At the centre of this site is a glycine, set in a loop of the target just after an aspartate, where its backbone lies open to a partner. The target is a replication initiator A N-terminal domain-containing protein from Streptococcus, and the binder is an antibody Fv. Every structure and binding outcome here is computed rather than measured.

Target sequence: MDYDNENYLIPKILLQDDFYSSLSAKDILVYAVLKDRQIEALEKGWIDTDGSIYLNFKLIELAKMFSCSRTTMIDVMQRLEEVNLIERERVDVFYGYSLPYKTYINEV

Starting Fv: VH: QVQLVQSGAEVKKPGASVKVSCKAFGYTKDNHGIHWVRQAPGQGLEWVGWILPAAGITNYAQKFQGRVTMTRDTSISTAYMELSRLRSDDTAVYYCARRSFNPKGLDIWGQGTMVTVSS VL: DIQMTQSPSSVSASVGDRVTIACRASESVSTDLNWYQQRPGKAPQLLIYAASKLQSGVPSRFSGSGSGTDFTLTINSLQPEDFATYYCQQTFKNPHTFGGGTKLEIK

Folding the sequences together gives this model.
């Protein structure tokens, strides 16, 4: 029986520590989904020159998964970044609107 | 809050091997590389390589390929660097280091481990 | 390998002075360039990342600039604690390479 492959894991501290009190349930679930995608990132070789795993994805596709607008997902990502659960790096400022970020996931 | 603590100084003869440990305290991030950097006495910094603890993937400087082996034990939050067939010019302080945030900079460093190779 | 050349190798200056340190890469490293400060007997400390961004807790008298192959670290109004050795490092390609260092000494 392999339920770990079928479940997203949510660190309990996100609901227990006042530092994370600004996060909504959607914010927390998005973070859990992003954490899970690190397995796929390893399989795709998404490791930067520093030996750090990054995610490469289209924000609109993540928004569709959560049945929300891209604008709503932008706000989710900003809140996660504000509490240091993720970090983002632009690939090329020349194309800032349309280029995907490298998204790094921080553990609690 | 993250702190890296390294094993103690070592004295070795040419041809031997040395294994230096680097233990992380505080919040542990297995998805970022642990880098090894050395500094010979009175000299500059030299990058040895990194290990990604989550997967055990390594990247070594070509100069050390074939002599260095980086490993980890995630159950004790410890990374290791082993250097074989030691020569006198391997005498150096060996640092482990990692990033803590999005910048590609090494902002968390161990205290260093002096390895002396003398006949 | 990308060669990093620092100049000068040493500089003597007084408290309150403005000092610039140059770092040149043998090929473009975009903005993947860090600056470190190392005091005698201590591990290096990150000052600047991404060529120009100040690491948290670093005084604003430190600034970095440049992209591609030519980079500069500037220290405005030197303080006694700034007398140390400074290293640049590129992280654009493996192996990550450091400059040879610039020792900043009190006059």
């Amino acid at each position: 029986m392999d339920y770990d492959n079928e479940n997203y894991l949510i660190p309990k501290i996100l609901l227990q520590d006042d530092f994370y009190s600004s996060l909504s349930a959607k914010d927390i679930l998005v973070y859990a989904v992003l954490k899970d995608r690190q397995i796929e990132a390893l399989e795709k070789g998404w490791i930067d020159t520093d030996g750090s795993i990054y995610l490469n994805f289209k924000l609109i596709e993540l928004a569709k998964m959560f049945s929300c607008s891209r604008t709503t997902m932008i706000d989710v990502m900003q809140r996660l970044e504000e509490v240091n659960l993720i970090e983002r790096e632009r690939v090329d400022v020349f194309y800032g609107y349309s280029l995907p970020y490298k998204t790094y996931i921080n553990e609690v | 809050q993250v702190q890296l603590v390294q094993s103690g100084a070592e004295v070795k003869k040419p041809g031997a091997s040395v294994k230096v440990s680097c233990k992380a305290f505080g919040y542990t991030k297995d998805n970022h590389g642990i880098h090894w950097v050395r500094q010979a006495p009175g000299q500059g910094l030299e990058w040895v390589g990194w290990i990604l603890p989550a997967a055990g993937i390594t990247n070594y400087a070509q100069k050390f390929q074939g002599r260095v082996t980086m490993t980890r034990d995630t159950s004790i939050s410890t990374a290791y660097m082993e250097l074989s067939r030691l020569r006198s010019d391997d005498t150096a302080v060996y640092y482990c280091a990692r990033r803590s945030f999005n910048p590609k900079g090494l902002d968390i460093w161990g205290q260093g481990t002096m390895v002396t190779v003398s006949s | 390998d990308i060669q990093m050349t620092q100049s000068p190798s040493s500089v003597s200056a007084s408290v309150g002075d403005r000092v610039t340190i140059a770092c040149r890469a043998s090929e473009s490293v975009s903005t993947d360039l860090n600056w470190y400060q190392q005091r005698p007997g201590k591990a290096p400390q990150l000052l600047i990342y991404a060529a120009s961004k100040l690491q948290s807790g670093v005084p604003s008298r430190f600034s970095g600039s440049g992209s591609g192959t030519d980079f500069t670290l500037t220290i405005n109004s030197l303080q006694p604690e700034d007398f140390a050795t400074y290293y640049c490092q590129q992280t654009f390609k493996n192996p990550h390479t450091f400059g040879g260092g610039t020792k900043l000494e009190i006059k």

Heavy-chain residues carry the prefix H:, light-chain residues L:, and target residues none. Numbering runs sequentially along each chain and follows no antibody scheme.

In the starting model that glycine, G51, pairs with the backbone of H:G33, while CDR-H2 and CDR-L3 gather around the same loop. CDR-H3 reaches across to the acidic strand bearing E87 and E89. Each variant is built on the incumbent, the best design so far, and judged against it.

## Variant 1: H:N31W and H:R99F

Under H:N31W and H:R99F, predicted affinity for the target drops steeply. In CDR-H1, H:N31 hydrogen-bonds to Q38 and the I105 backbone and pairs its own backbone with I53. In CDR-H3, H:R99 forms salt bridges with D48, D50 and E87. The variant cannot be placed reliably, so its contacts are unknown. Bulky aromatics probably suit these polar surroundings poorly, though either swap could be responsible. The start remains the incumbent.

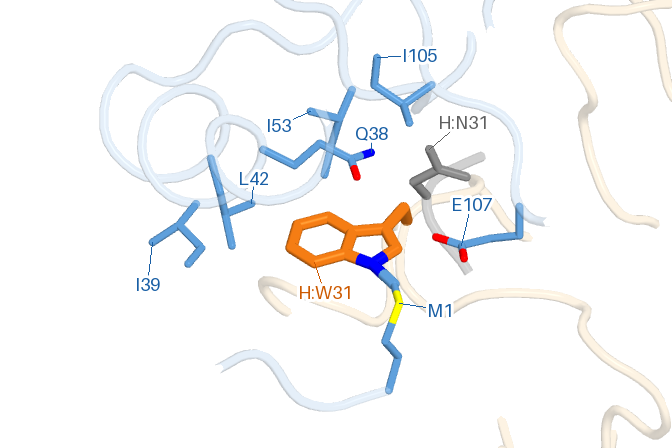
H:N31W near Q38, I53 and I105, with the old side chain gray, the new one orange and target residues blue. The close-ups each come from a single predicted structure, whose polar contacts are dashed; the text counts only contacts that most of the models share.

## Variant 2: H:H32T and H:W50H

In terms of predicted binding, H:H32T with H:W50H is a long step backward. H:H32 hydrogen-bonds to S52 and rests against it, while H:W50 in CDR-H2 covers I47, D50 and G51 and bonds to the T49 backbone. No dependable pose emerges. Both replacements are smaller, so the pair plausibly leaves the target loop with too little support.

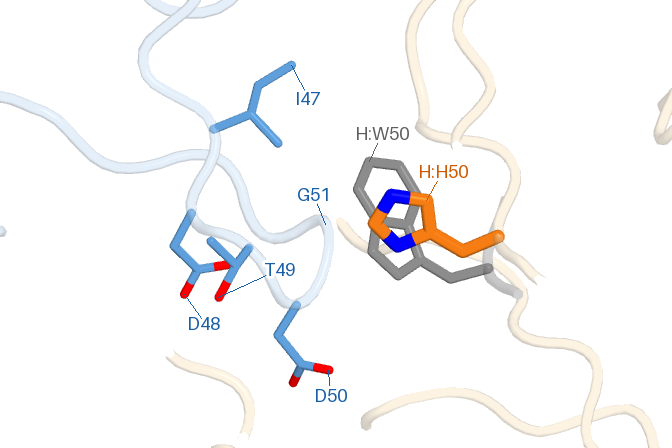
H:W50H beside the target loop from I47 to G51.

## Variant 3: H:G33H

H:G33H makes modelled binding much weaker. This CDR-H1 glycine meets G51 backbone to backbone, and with histidine there the complex has no trustworthy arrangement. The swap stands alone, so the loss belongs to it. The likely reason is that two main chains this close leave no room for a ring.

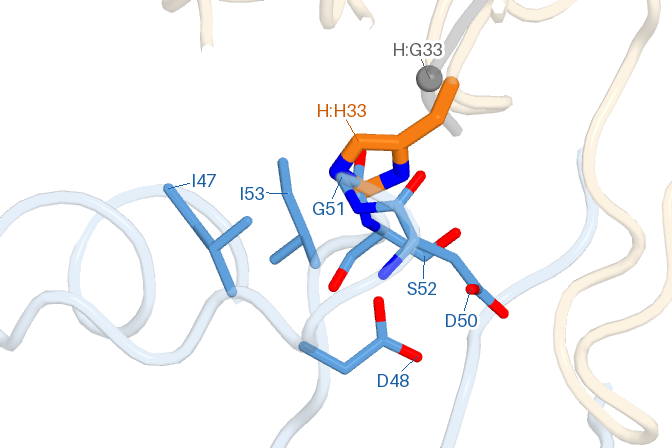
H:G33H laid onto the earlier design's pose, near D50, G51 and S52.

## Variant 4: H:H35V and H:N102A

With the incumbent as the baseline, H:H35V plus H:N102A greatly lowers computed affinity. H:H35 lies against D50 and hydrogen-bonds to its backbone, which a valine side chain cannot do. H:N102 in CDR-H3 bonds to E87 through its main chain, which alanine could in principle preserve. That casts more suspicion on the valine, but the pose is uncertain and the swaps are not separated.

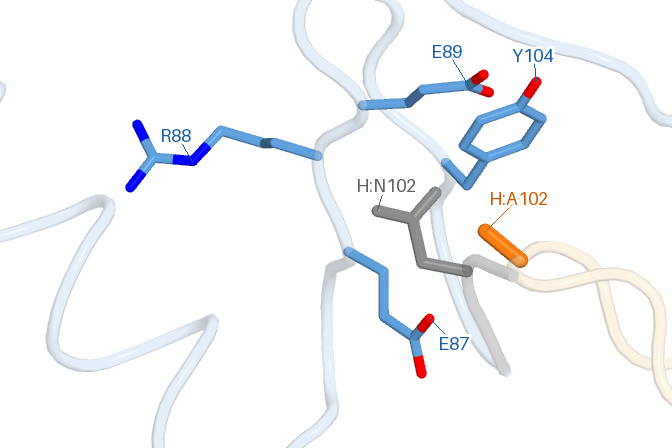
H:N102A near E87, R88, E89 and Y104.

## Variant 5: H:H32F

Against the incumbent, still the starting design, the H:H32F variant wins on predicted affinity. Phenylalanine gives up the histidine's hydrogen bond to S52, keeps the packing there and adds contact with Y104. A nonpolar ring against the target's tyrosine is apparently worth more than that polar bond. The swap is carried forward.

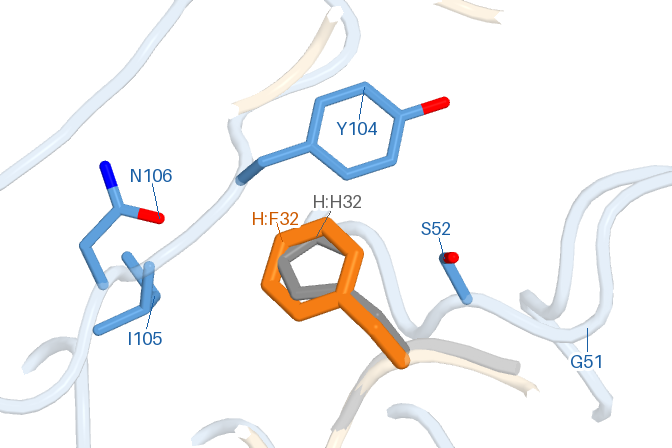
H:H32F with S52 and Y104.

## Variant 6: H:Y27N and L:F92Y

Against the target, the variant with H:Y27N and L:F92Y is predicted to perform better than the incumbent. H:Y27 in CDR-H1 leans on V108, and asparagine keeps that contact while adding hydrogen bonds to the backbones of E107 and V108. In CDR-L3, either ring at L:92 only grazes T49. The new bonds are a tempting explanation, but neither swap is tested alone. Both are kept.

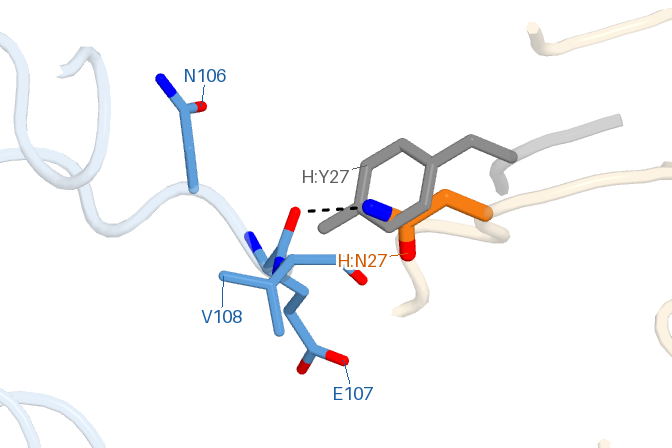
H:Y27N beside N106, E107 and V108.

## Variant 7: H:N31I, H:F32W and L:S30Y

Under H:N31I, H:F32W and L:S30Y, expected affinity falls a long way. Isoleucine cannot reproduce the side-chain hydrogen bonding of H:N31 near Q38 and I105, and tryptophan may be too large where H:F32 meets S52 and Y104. L:S30 in CDR-L1 has no lasting contact to lose. Without a reliable pose these remain guesses, and all three swaps are dropped.

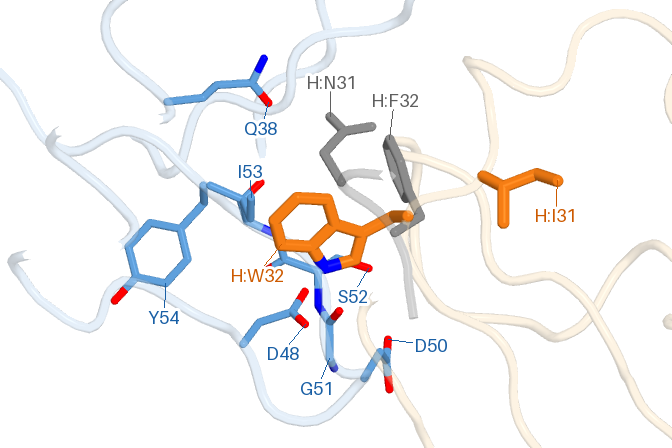
H:F32W and H:N31I laid onto the earlier design's pose, near Q38, S52 and I53.

## Variant 8: H:S100R

For computed binding, H:S100R is a large step back from the incumbent. The CDR-H3 serine just brushes N106, and arginine finds no consistent partner, although neighbouring H:R99 recovers a salt bridge to D48. The contacts do not explain the loss, but an acidic site evidently does not reward every added positive charge.

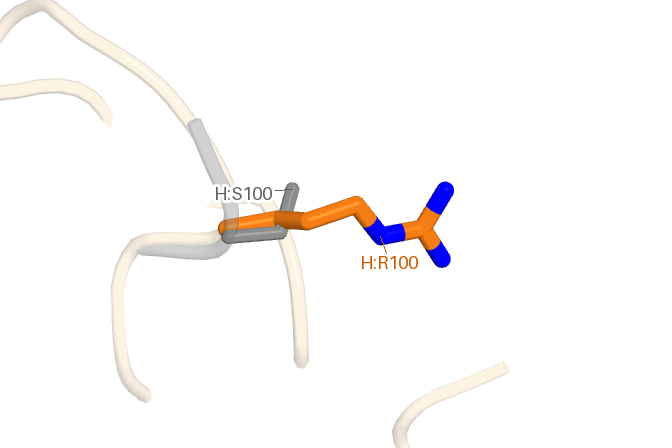
H:S100R, with no target residue close enough to be drawn.

## Variant 9: H:N31I, H:R99N and H:P103F

Together, H:N31I, H:R99N and H:P103F make predicted binding far weaker. They remove the amide of H:N31 beside Q38 and the charge of H:R99, which in this incumbent pairs only with E87. H:P103 merely skims D50, E87 and E89. The variant settles into no convincing pose, plausibly because two polar anchors go at once.

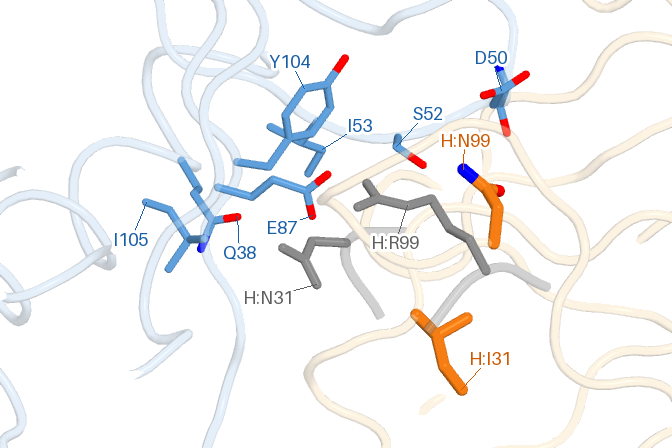
H:N31I and H:R99N laid onto the earlier design's pose, near Q38, D50, I53 and E87.

## Variant 10: H:T28R

Taking the incumbent as the baseline, H:T28R leaves modelled affinity about where it is. The CDR-H1 threonine hardly reaches E107, whereas arginine lies along M1 and forms a salt bridge with D2. Contacts with a chain end may be too exposed and mobile to pay for ordering a long side chain. Threonine stays.

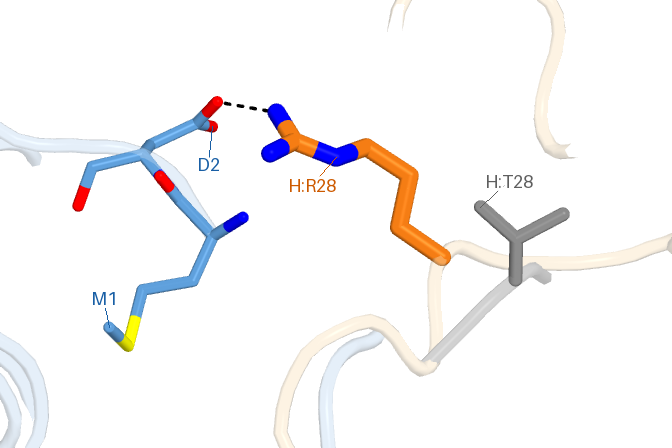
H:T28R with M1 and D2.

## Variant 11: H:P103V

Against the incumbent, the H:P103V variant comes out ahead on computed affinity. Proline makes only glancing contact with D50, E87 and E89, and valine holds no steady contact at all. Elsewhere, H:I57 in CDR-H2 now rests on I47. The benefit looks indirect, perhaps because releasing proline's backbone constraint lets CDR-H3 and the Fv seat differently. This becomes the incumbent.

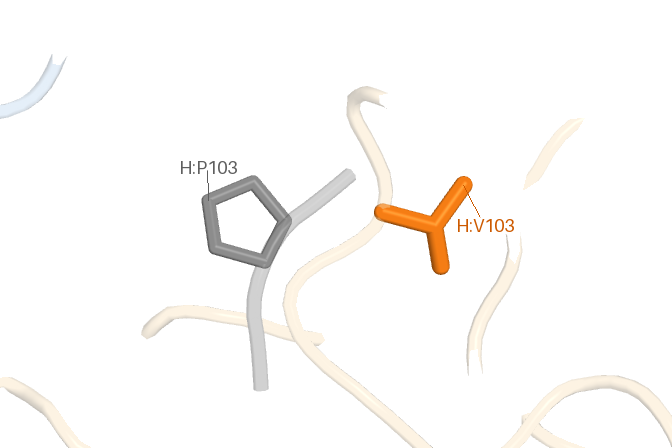
H:P103V with the old binder laid onto the new pose and no target residue close enough to be drawn.

## Variant 12: H:K104H

The H:K104H variant is predicted to perform on par with the incumbent. The CDR-H3 lysine forms salt bridges with E87 and E89. Histidine instead hydrogen-bonds to E87, keeps the packing against E89 and adds contact with the target's Y104. Ring packing seems to offset the lost charge pairing, and lysine is retained.

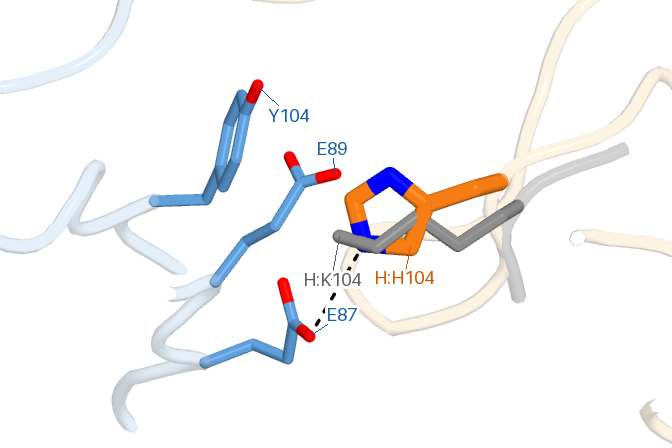
H:K104H among the target's E87, E89 and Y104.

## Variant 13: H:F32Y and L:S30N

Under H:F32Y and L:S30N, predicted affinity goes down. Tyrosine still touches S52 but loses the phenylalanine's contact with Y104, while L:30 only brushes D92 before and after. The extra hydroxyl may shift the ring, which would fit the earlier gain from phenylalanine, though the light-chain swap cannot be excluded. Neither is kept.

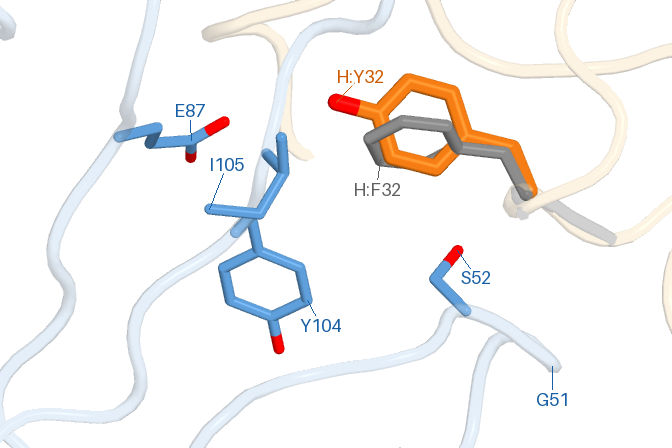
H:F32Y near S52, E87 and Y104.

## Variant 14: H:R99G

In modelled binding, H:R99G is a major setback. Glycine loses the salt bridge to E87 and puts nothing in its place. Contacts also disappear between H:K29 and the E107 backbone, H:I57 and I47, and H:F101 and N84, with only L:H96 gaining some packing on T49. This single swap suggests that the arginine both pairs with the acidic surface and helps position the Fv, so it stays.

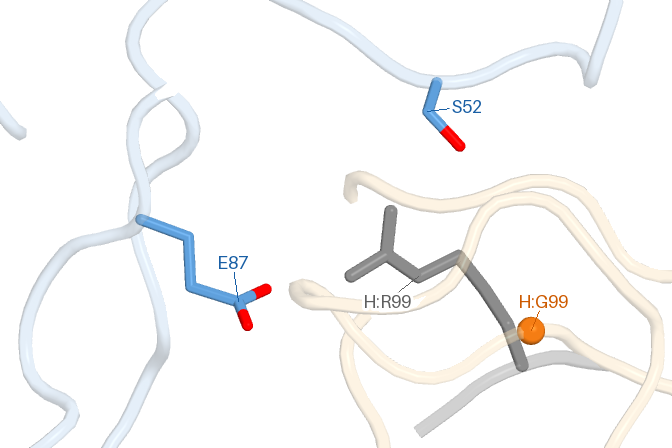
H:R99G near S52 and E87.

## Variant 15: H:N27Y, H:I34V and L:D32H

Relative to the incumbent, the combination of H:N27Y, H:I34V and L:D32H raises predicted affinity. H:27 returns to tyrosine, exchanging a hydrogen bond to the E107 backbone for packing on V108. H:34 has no steady target contact in either form. In CDR-L1, histidine hydrogen-bonds to D92 where aspartate had no partner, and H:F101 gains contact with L85.

Removing a negative charge that sits near E89 in the starting model makes chemical sense, but the credit cannot be divided among the swaps. All three are carried forward.

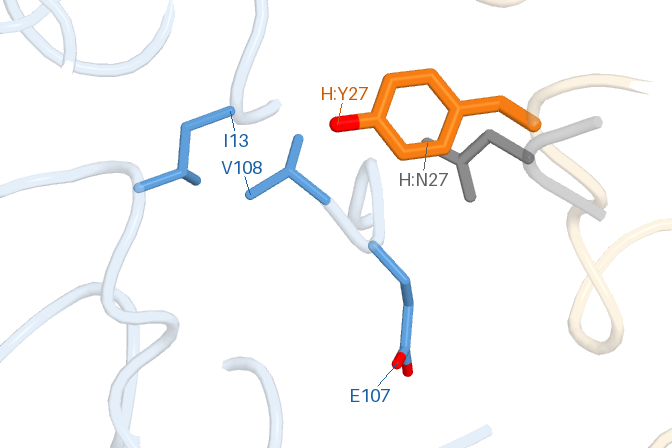
H:N27Y near I13, E107 and V108.

## The resulting design

Variant 15 is the best overall, with a confidently modelled interface and predicted binding far better than the start. It differs from the start by H:H32F, H:I34V, H:P103V, L:D32H and L:F92Y.

Final Fv: VH: QVQLVQSGAEVKKPGASVKVSCKAFGYTKDNFGVHWVRQAPGQGLEWVGWILPAAGITNYAQKFQGRVTMTRDTSISTAYMELSRLRSDDTAVYYCARRSFNVKGLDIWGQGTMVTVSS VL: DIQMTQSPSSVSASVGDRVTIACRASESVSTHLNWYQQRPGKAPQLLIYAASKLQSGVPSRFSGSGSGTDFTLTINSLQPEDFATYYCQQTYKNPHTFGGGTKLEIK

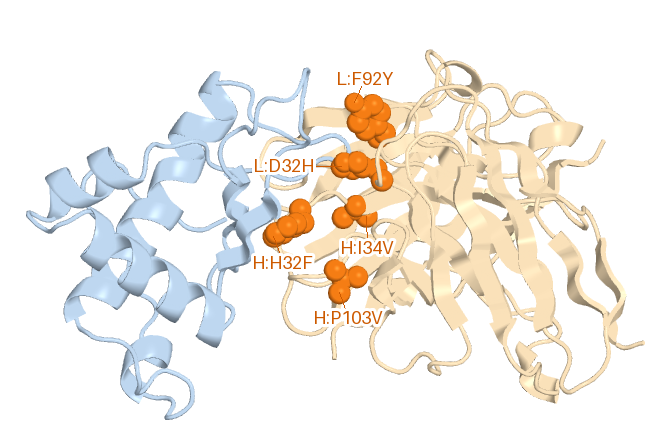
The whole final complex, with the target pale blue, the binder pale orange and side chains that differ from the start as orange spheres.

## What this target wants

The predictions favor a close grip on the target's backbone from T49 to I53. That means glycine at H:33 opposite G51, along with a small amide at H:31, a hydrogen-bonding histidine at H:35 and a broad tryptophan at H:50, although the last three are changed only in combinations. L:T91, L:N94 and L:H96 complete the grip around T49.

Beside that loop, the models prefer plain aromatic rings: H:F32 against S52 and Y104, and H:F101 across N84 to E87 and Y104 to N106. The acidic surface calls for arginine at H:99, accepts lysine or histidine at H:104, and appears to suit histidine at L:32. Valine is favored over proline at H:103, while the choice between tyrosine and asparagine at H:27 remains unresolved.

The predictions argue against bulk at H:33, removing the arginine at H:99 or adding one at H:100. With less certainty, they also discourage hydrophobic replacements at H:31, smaller side chains at H:35 and H:50, and anything larger or more polar than phenylalanine at H:32.